The starting design is a 121-residue nanobody that sits against the flagellar brake protein YcgR of Thauera aminoaromatica, using all three of its CDR loops.

Target sequence: MAELSTPSPASPAPLDGGRGDELEKFTLRGARQILQLLQDLITHRGLITAHTGGGHSFMTAVLKVDEERGRVVLDPSPDPQANRRALAAPRLTCVTQLDGIRIQFPLVGLGEGQDKGRPALFAPLPAEMLRLQRREFYRLQVPLAHELSCLLKAEDLARKPVEVSARVIDIGAGGVAVVVPTGAAEFVIGGTLPACRLALPDGEPIELDLEVRNLNRQTQRNGTEQLRVGLRFAALPRAADTRIQRYIFKTERALNAKARGGL

Starting design: QVQLVESGGGMVQPGGSLRLSCAASGATFRIMAMSWVRRAPGKGPEWVSYIAPVGGALQYADSVKGRFTISRDNAKNTLYLQMNSLKPEDTALYYCARDQDMRDTGKFDIWGQGTQVTVSS

Co-folded model of the target and the binder:
Amino acid sequence: MAELSTPSPASPAPLDGGRGDELEKFTLRGARQILQLLQDLITHRGLITAHTGGGHSFMTAVLKVDEERGRVVLDPSPDPQANRRALAAPRLTCVTQLDGIRIQFPLVGLGEGQDKGRPALFAPLPAEMLRLQRREFYRLQVPLAHELSCLLKAEDLARKPVEVSARVIDIGAGGVAVVVPTGAAEFVIGGTLPACRLALPDGEPIELDLEVRNLNRQTQRNGTEQLRVGLRFAALPRAADTRIQRYIFKTERALNAKARGGL
Amino acid sequence: QVQLVESGGGMVQPGGSLRLSCAASGATFRIMAMSWVRRAPGKGPEWVSYIAPVGGALQYADSVKGRFTISRDNAKNTLYLQMNSLKPEDTALYYCARDQDMRDTGKFDIWGQGTQVTVSS
Repeated sequence: MAELSTPSPASPAPLDGGRGDELEKFTLRGARQILQLLQDLITHRGLITAHTGGGHSFMTAVLKVDEERGRVVLDPSPDPQANRRALAAPRLTCVTQLDGIRIQFPLVGLGEGQDKGRPALFAPLPAEMLRLQRREFYRLQVPLAHELSCLLKAEDLARKPVEVSARVIDIGAGGVAVVVPTGAAEFVIGGTLPACRLALPDGEPIELDLEVRNLNRQTQRNGTEQLRVGLRFAALPRAADTRIQRYIFKTERALNAKARGGL
Repeated sequence: QVQLVESGGGMVQPGGSLRLSCAASGATFRIMAMSWVRRAPGKGPEWVSYIAPVGGALQYADSVKGRFTISRDNAKNTLYLQMNSLKPEDTALYYCARDQDMRDTGKFDIWGQGTQVTVSS
């Protein structure tokens, strides 16, 4: 059997709106830029995950841009239920990749019809498109053996200062995700944790300010609850950024070498 | 490099049915808009049917509407053509082909070798 394996440019989940202000510098709003990027998606045959809300999504593709009517033409799902959800949704959040570059854009006003005798979905051209380099969206899953930790300077329920040593589970250019025992501290979405300390293997801990972006409760196998805390780097110094990127690069290379049977 | 291999052809009487398959290898089938094209004896190529990458947009030539059904299974990297109510004029070598440009049908950059369908009494 001939090989069919090409790495899929999977783009499963949209970047959350809670990162909107930090993403503005990667957002295209010019009509000509948007048209060119849509044409690039067509030319490179990019598949798109369209998120309709409520955890539902379907696969689609941009088949063409109708410049005269100011519309994109999309491949409908072969699943009629997915199409009904798409048409009922107030907006679609479309996510894809192009040569390692993440593309995300909203579509509103989705309709159905025919294009040259073919069933199709239509929407007005998006007013904005997000374009991110891998560095700007990639999150390394931290190997347990590295025991990466972040000392959080937070508050307890009584608003008294507490220090919590949290295990880092993923790390990227924009932040970390950590886990802490439920109740170890009170976290508020949008809250700032000043002067936290991120311990990387290659030197002194990095002092940085963190902002709480999301919280998710998790239950361990023994029934003990822990809290996953998504933290954004606030005003990351260039030296700290360089060390974080170096750690990500080295770790990713080491993991890839093990995957190829390296020693 | 993409390779396309057709199968499922054969001889059948008028009114009969056949199901053609096209196996894709060497690239991700899910990103391909695909067509069936046929060449009857002594004639040039005739486009038969089109399917978009996820299979929601379909199109048929007028000569086969209502009798042929195009489909794809992206998990198996396979394109299908179900042919029912076959007529002698459907006798042809059937190819699967990748549309070069998803916006327009009729320009194909990758072809299979074809599978023969013969409809005769």

Nothing here has been tested in an assay: structures and effects on binding are all computed. Residues are numbered sequentially along each chain, without an antibody numbering scheme.

In CDR1, R30 and I31 rest against target L47, and I31 also meets target R45. The CDR2 backbone hydrogen-bonds to target D75 and P76, while binder Y50 and Q59 lie against target R118. In CDR3, M102 touches target I42 and R45, and D104 forms a salt bridge with target K116. Each variant is made from, and compared with, the best design so far, called the reference.

## Variant 1: phenylalanine at 102

Substituting M to F at position 102 leaves predicted binding about as it is. The ring keeps this CDR3 position in contact with target R45 and reaches A61 and L63, but gives up I42. The exchange appears to be even, and methionine stays.

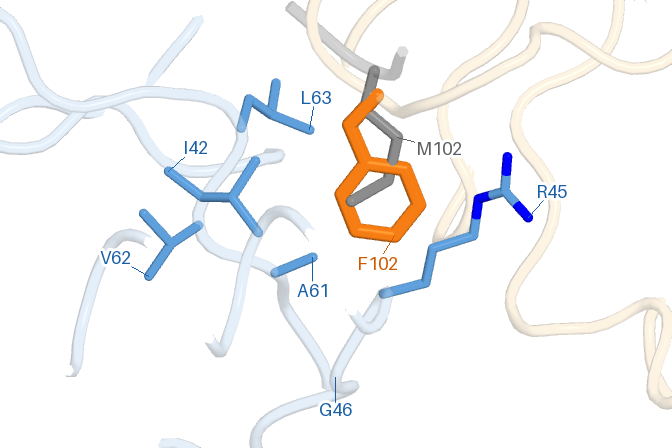
M to F at position 102, with the old side chain gray, the new one orange, and target residues including I42, R45, A61 and L63 blue. Dashes in these pictures mark polar contacts in a single prediction; the text goes by what most predictions agree on, which may be fewer bonds.

## Variant 2: tyrosine at 102

The variant with M to Y at position 102 roughly keeps the predicted strength of the reference. Tyrosine leaves target I42 and R45 for L63, K64, D115 and R118, hydrogen-bonding to D115 and R118. Moving between patches seems to bring no net benefit, and the reference is unchanged.

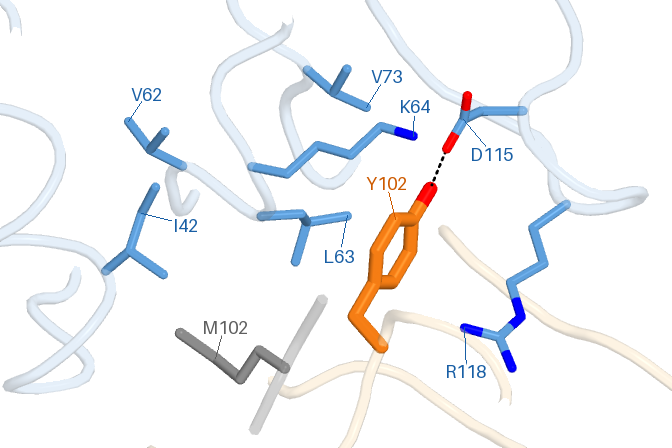
M to Y at position 102, with target I42, L63, K64, D115 and R118.

## Variant 3: methionine at 58

With L to M at position 58, the binder is predicted to grip the target far worse. This CDR2 leucine only grazes target G117, R118 and P119, yet the variant cannot be placed reliably on the target. Such light contacts do not explain the loss. Leucine is retained.

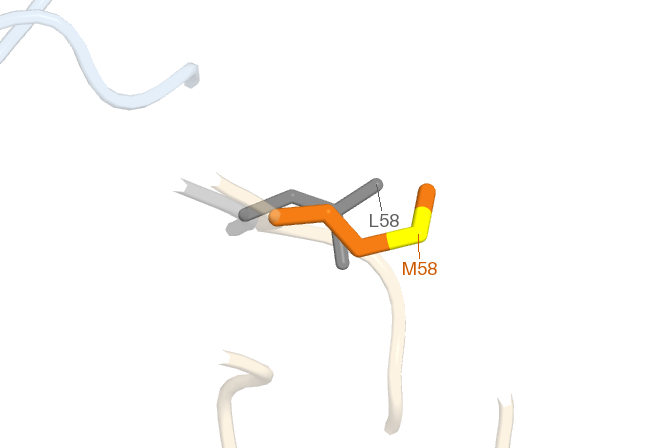
L to M at position 58, with no target residue near enough to be drawn.

## Variant 4: tryptophan at 102

Following M to W at position 102, predicted binding is greatly enhanced. The indole keeps methionine's contacts with target I42 and R45 and adds A61 and L63; binder A52 now touches L63 too. Aromatic character alone cannot be the reason, since phenylalanine and tyrosine make little difference. More likely, the larger fused ring spans a surface that they only partly cover. This variant becomes the reference.

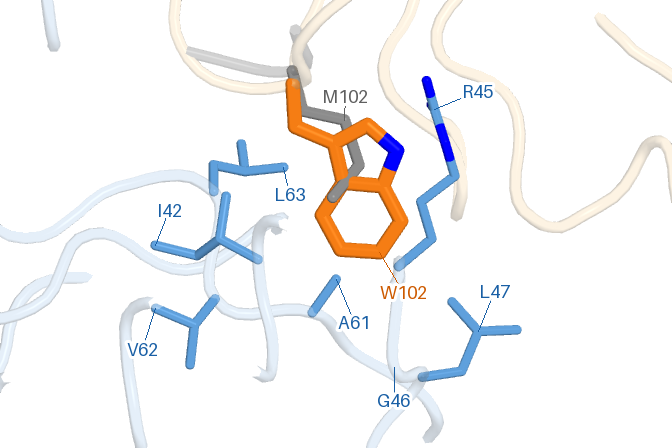
M to W at position 102, with target I42, R45, A61 and L63.

## Variant 5: serine at 55

G to S at position 55 amounts to a large predicted loss for binding. In the reference, the backbone of this CDR2 glycine hydrogen-bonds to target D75; with serine, no dependable pose emerges. Glycine allows backbone angles that other residues resist, so the loop may need it to hold its shape. The substitution is dropped.

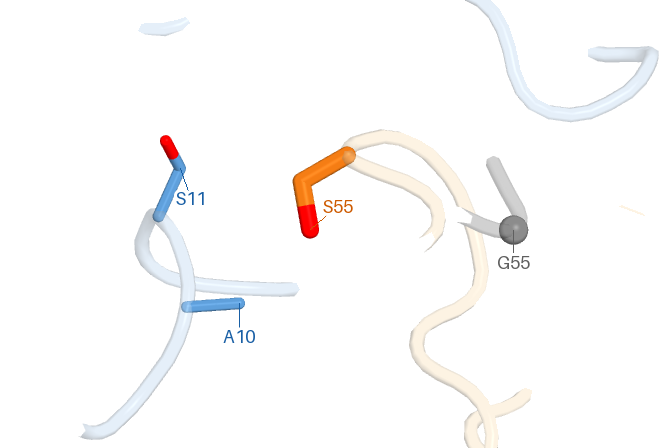
G to S at position 55, with the old binder laid onto the new pose and target A10 and S11 drawn.

## Variant 6: alanine at 56

G to A at position 56 sharply weakens predicted binding. The backbone of G56 hydrogen-bonds to target D75 and P76, whereas the alanine variant's placement is uncertain. Even a methyl group may crowd or reshape this part of CDR2, and glycine remains.

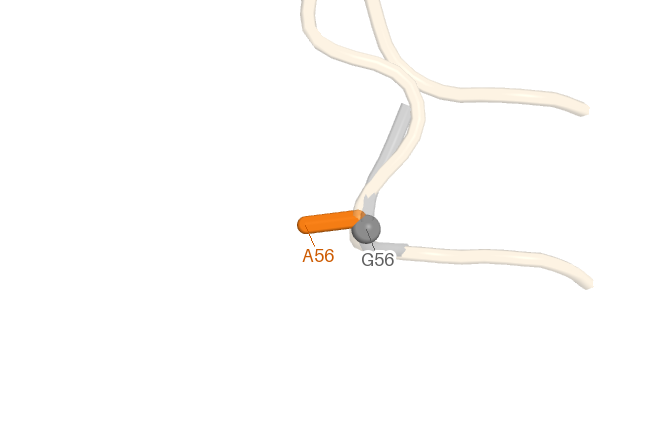
G to A at position 56, with the old binder laid onto the new pose and no target residue within drawing range.

## Variant 7: positions 52 and 102

The modelled interaction with A to I at position 52 and W to E at position 102 loses much strength against the reference. Binder A52 lies against target L63 and D75, and W102 covers the patch formed by I42, R45, A61 and L63. The variant has no trustworthy pose. Isoleucine may be too bulky, or glutamate may put a charge on a largely nonpolar surface, but the effects cannot be separated. Neither is kept.

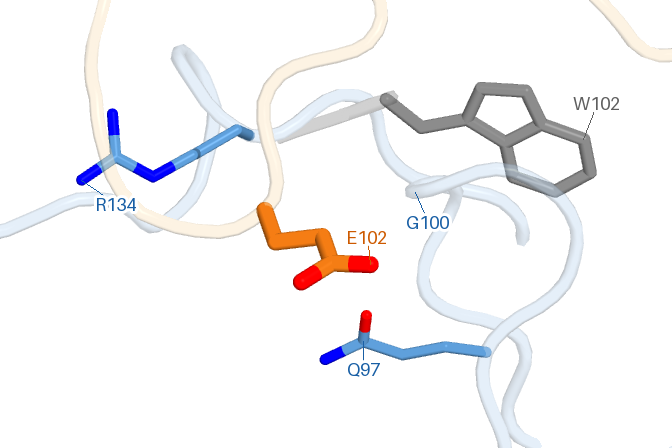
W to E at position 102, with the old binder overlaid on the new pose and target Q97, G100 and R134 drawn.

## Variant 8: phenylalanine at 32

With M to F at position 32, the binder is expected to grip the target better. Methionine at this CDR1 position only brushes target R45, whereas phenylalanine packs against it, plausibly because a flat ring suits arginine's long side chain and planar tip. A close approach of like charges, binder R98 and target R45, also disappears. F32 joins W102 in the reference.

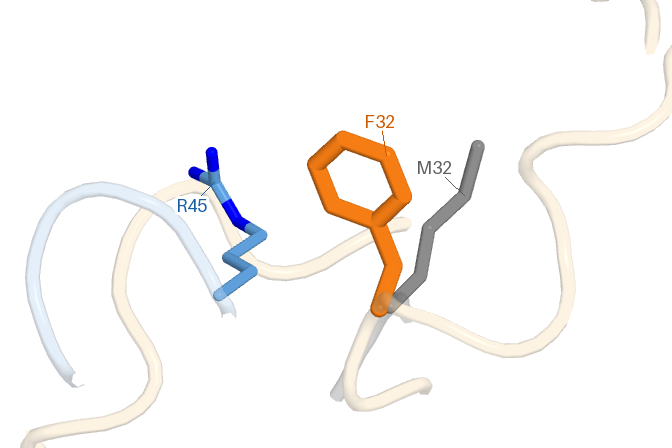
M to F at position 32, beside target R45.

## Variant 9: positions 59 and 102

Following Q to R at position 59 and W to V at position 102, computed binding is greatly reduced. Binder Q59 hydrogen-bonds to target R118 and the K116 backbone, and W102 by now also reaches target L47 and V62. The variant's contacts cannot be read with confidence. Arginine may be repelled by the basic target residues, and valine is probably too small to replace the indole; either could be responsible. The reference stands.

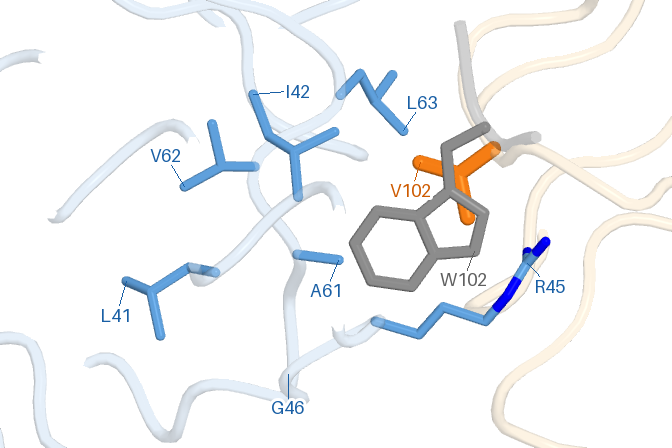
W to V at position 102, with target I42, R45, A61, V62 and L63.

## Variant 10: positions 55 and 59

Together, G to S at position 55 and Q to G at position 59 are a large predicted loss. The original residues hydrogen-bond to target D75 and to K116 and R118, respectively, and the variant finds no convincing pose. Serine alone is already very damaging in variant 5, so this says little about glycine at 59. Both are discarded.

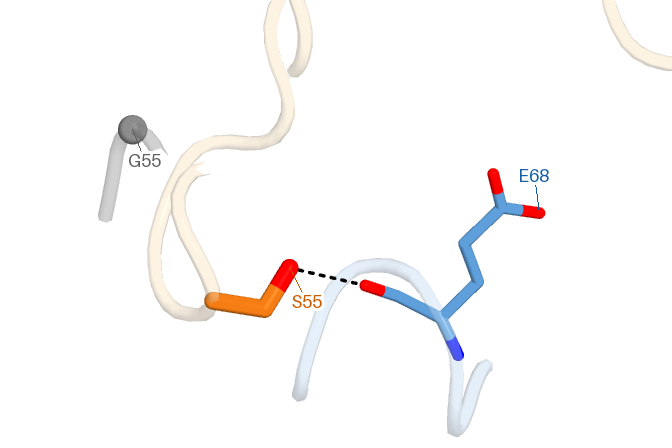
G to S at position 55, with the old binder overlaid on the new pose and target E68 drawn.

## Variant 11: positions 59 and 103

Combining Q to D at position 59 with R to Y at position 103 strengthens predicted binding. Aspartate trades glutamine's hydrogen bonds for a salt bridge with target R118. In the reference, R103 of CDR3 hydrogen-bonds to target Q39 and touches I42. Tyrosine instead settles among target L63, K64, D115, K116 and R118, with hydrogen bonds to D115 and R118. Both charge pairing and ring packing plausibly help, though neither substitution is tested alone. The pair enters the reference.

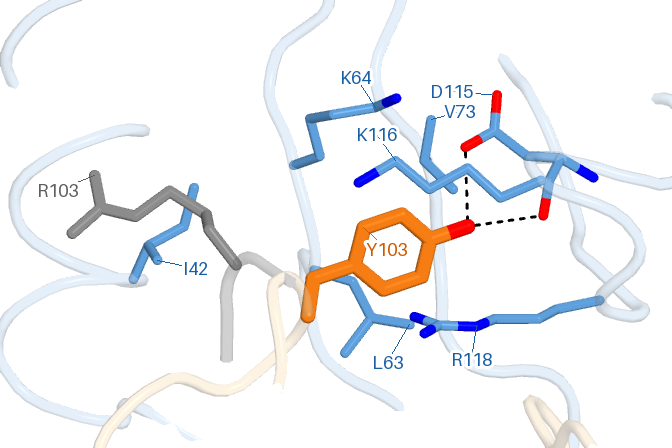
R to Y at position 103, with target I42, L63, K64, D115, K116 and R118.

## Variant 12: tyrosine at 59

The variant with D to Y at position 59 loses predicted strength against the reference. Tyrosine lies against target G117 and R118 but cannot form the salt bridge, and binder Y103 loses its packing against D115 and R118. New contacts from binder T28 to target E3 and L4 apparently do not compensate. This suggests that a negative charge is useful here, and D59 is kept.

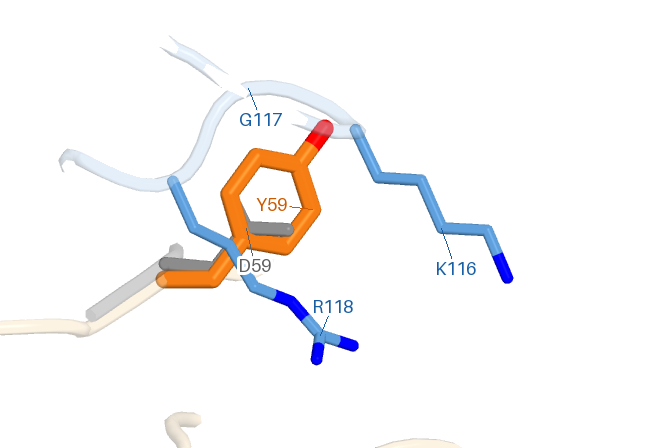
D to Y at position 59, with target K116, G117 and R118.

## Variant 13: positions 30 and 103

With R to M at position 30 and Y to E at position 103, the modelled grip is worse. Methionine preserves the contact with target L47, but glutamate touches only K64, forfeiting the rest of tyrosine's network. The salt bridge from binder D104 to target K116 also goes. The contacts point to position 103, although the paired change cannot prove it. Neither substitution is carried forward.

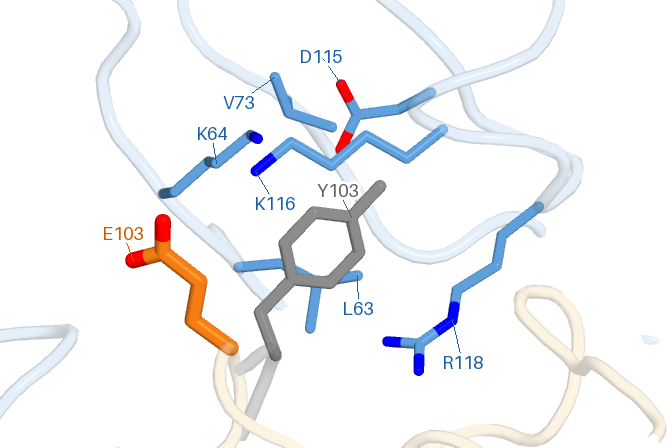
Y to E at position 103, with target L63, K64, D115, K116 and R118.

## Variant 14: positions 30 and 31

Following R to V at position 30 and I to Y at position 31, predicted binding is essentially unaltered. Both CDR1 positions still touch target L47. Tyrosine also keeps target R45 and reaches T6 and P7, hydrogen-bonding to the P7 backbone. That N-terminal stretch may be too mobile to reward extra contacts. The reference stays as it is.

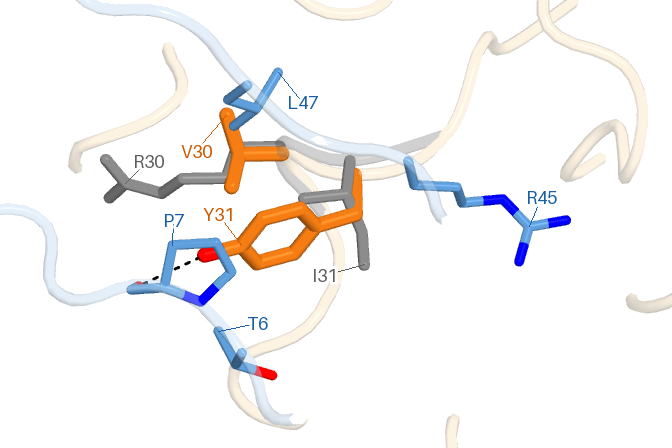
R to V at position 30 and I to Y at position 31, with target T6, P7, R45 and L47.

## The best design and the target's preferences

Variant 11 is the best of the series and is predicted to bind far better than the start, with a confidently modelled interface. It carries F32, D59, W102 and Y103.

Final sequence: QVQLVESGGGMVQPGGSLRLSCAASGATFRIFAMSWVRRAPGKGPEWVSYIAPVGGALDYADSVKGRFTISRDNAKNTLYLQMNSLKPEDTALYYCARDQDWYDTGKFDIWGQGTQVTVSS

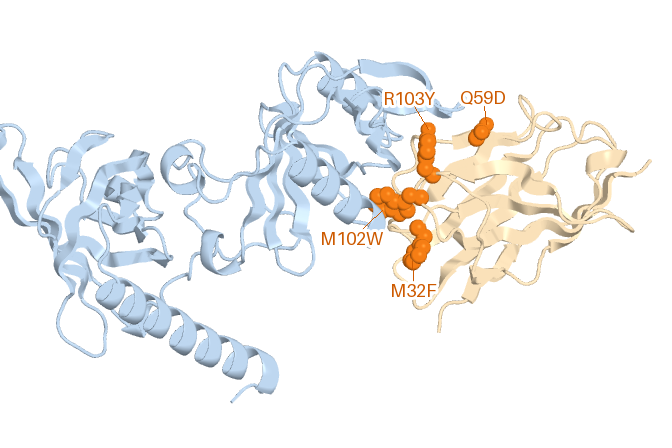
The whole final complex, with the target pale blue, the binder pale orange, and side chains that differ from the start as orange spheres.

The predictions favor a binder with tryptophan at 102, broad enough to stretch from target R45 to L63, and phenylalanine at 32 against R45. Around target D115 to R118, they favor an acidic residue at 59 together with tyrosine at 103, which supplies both packing and hydrogen bonds, while binder D104 pairs with target K116. CDR2 meets target D75 largely through its backbone and fares best with G55, G56 and L58 intact. Binder positions 30 and 31 appear more permissive.

The predictions argue against adding side chains at 55 or 56, and against methionine at 58 or tyrosine at 59. Small or acidic residues at 102, isoleucine at 52, arginine at 59 and glutamate at 103 are also suspect, though each appears only alongside another substitution.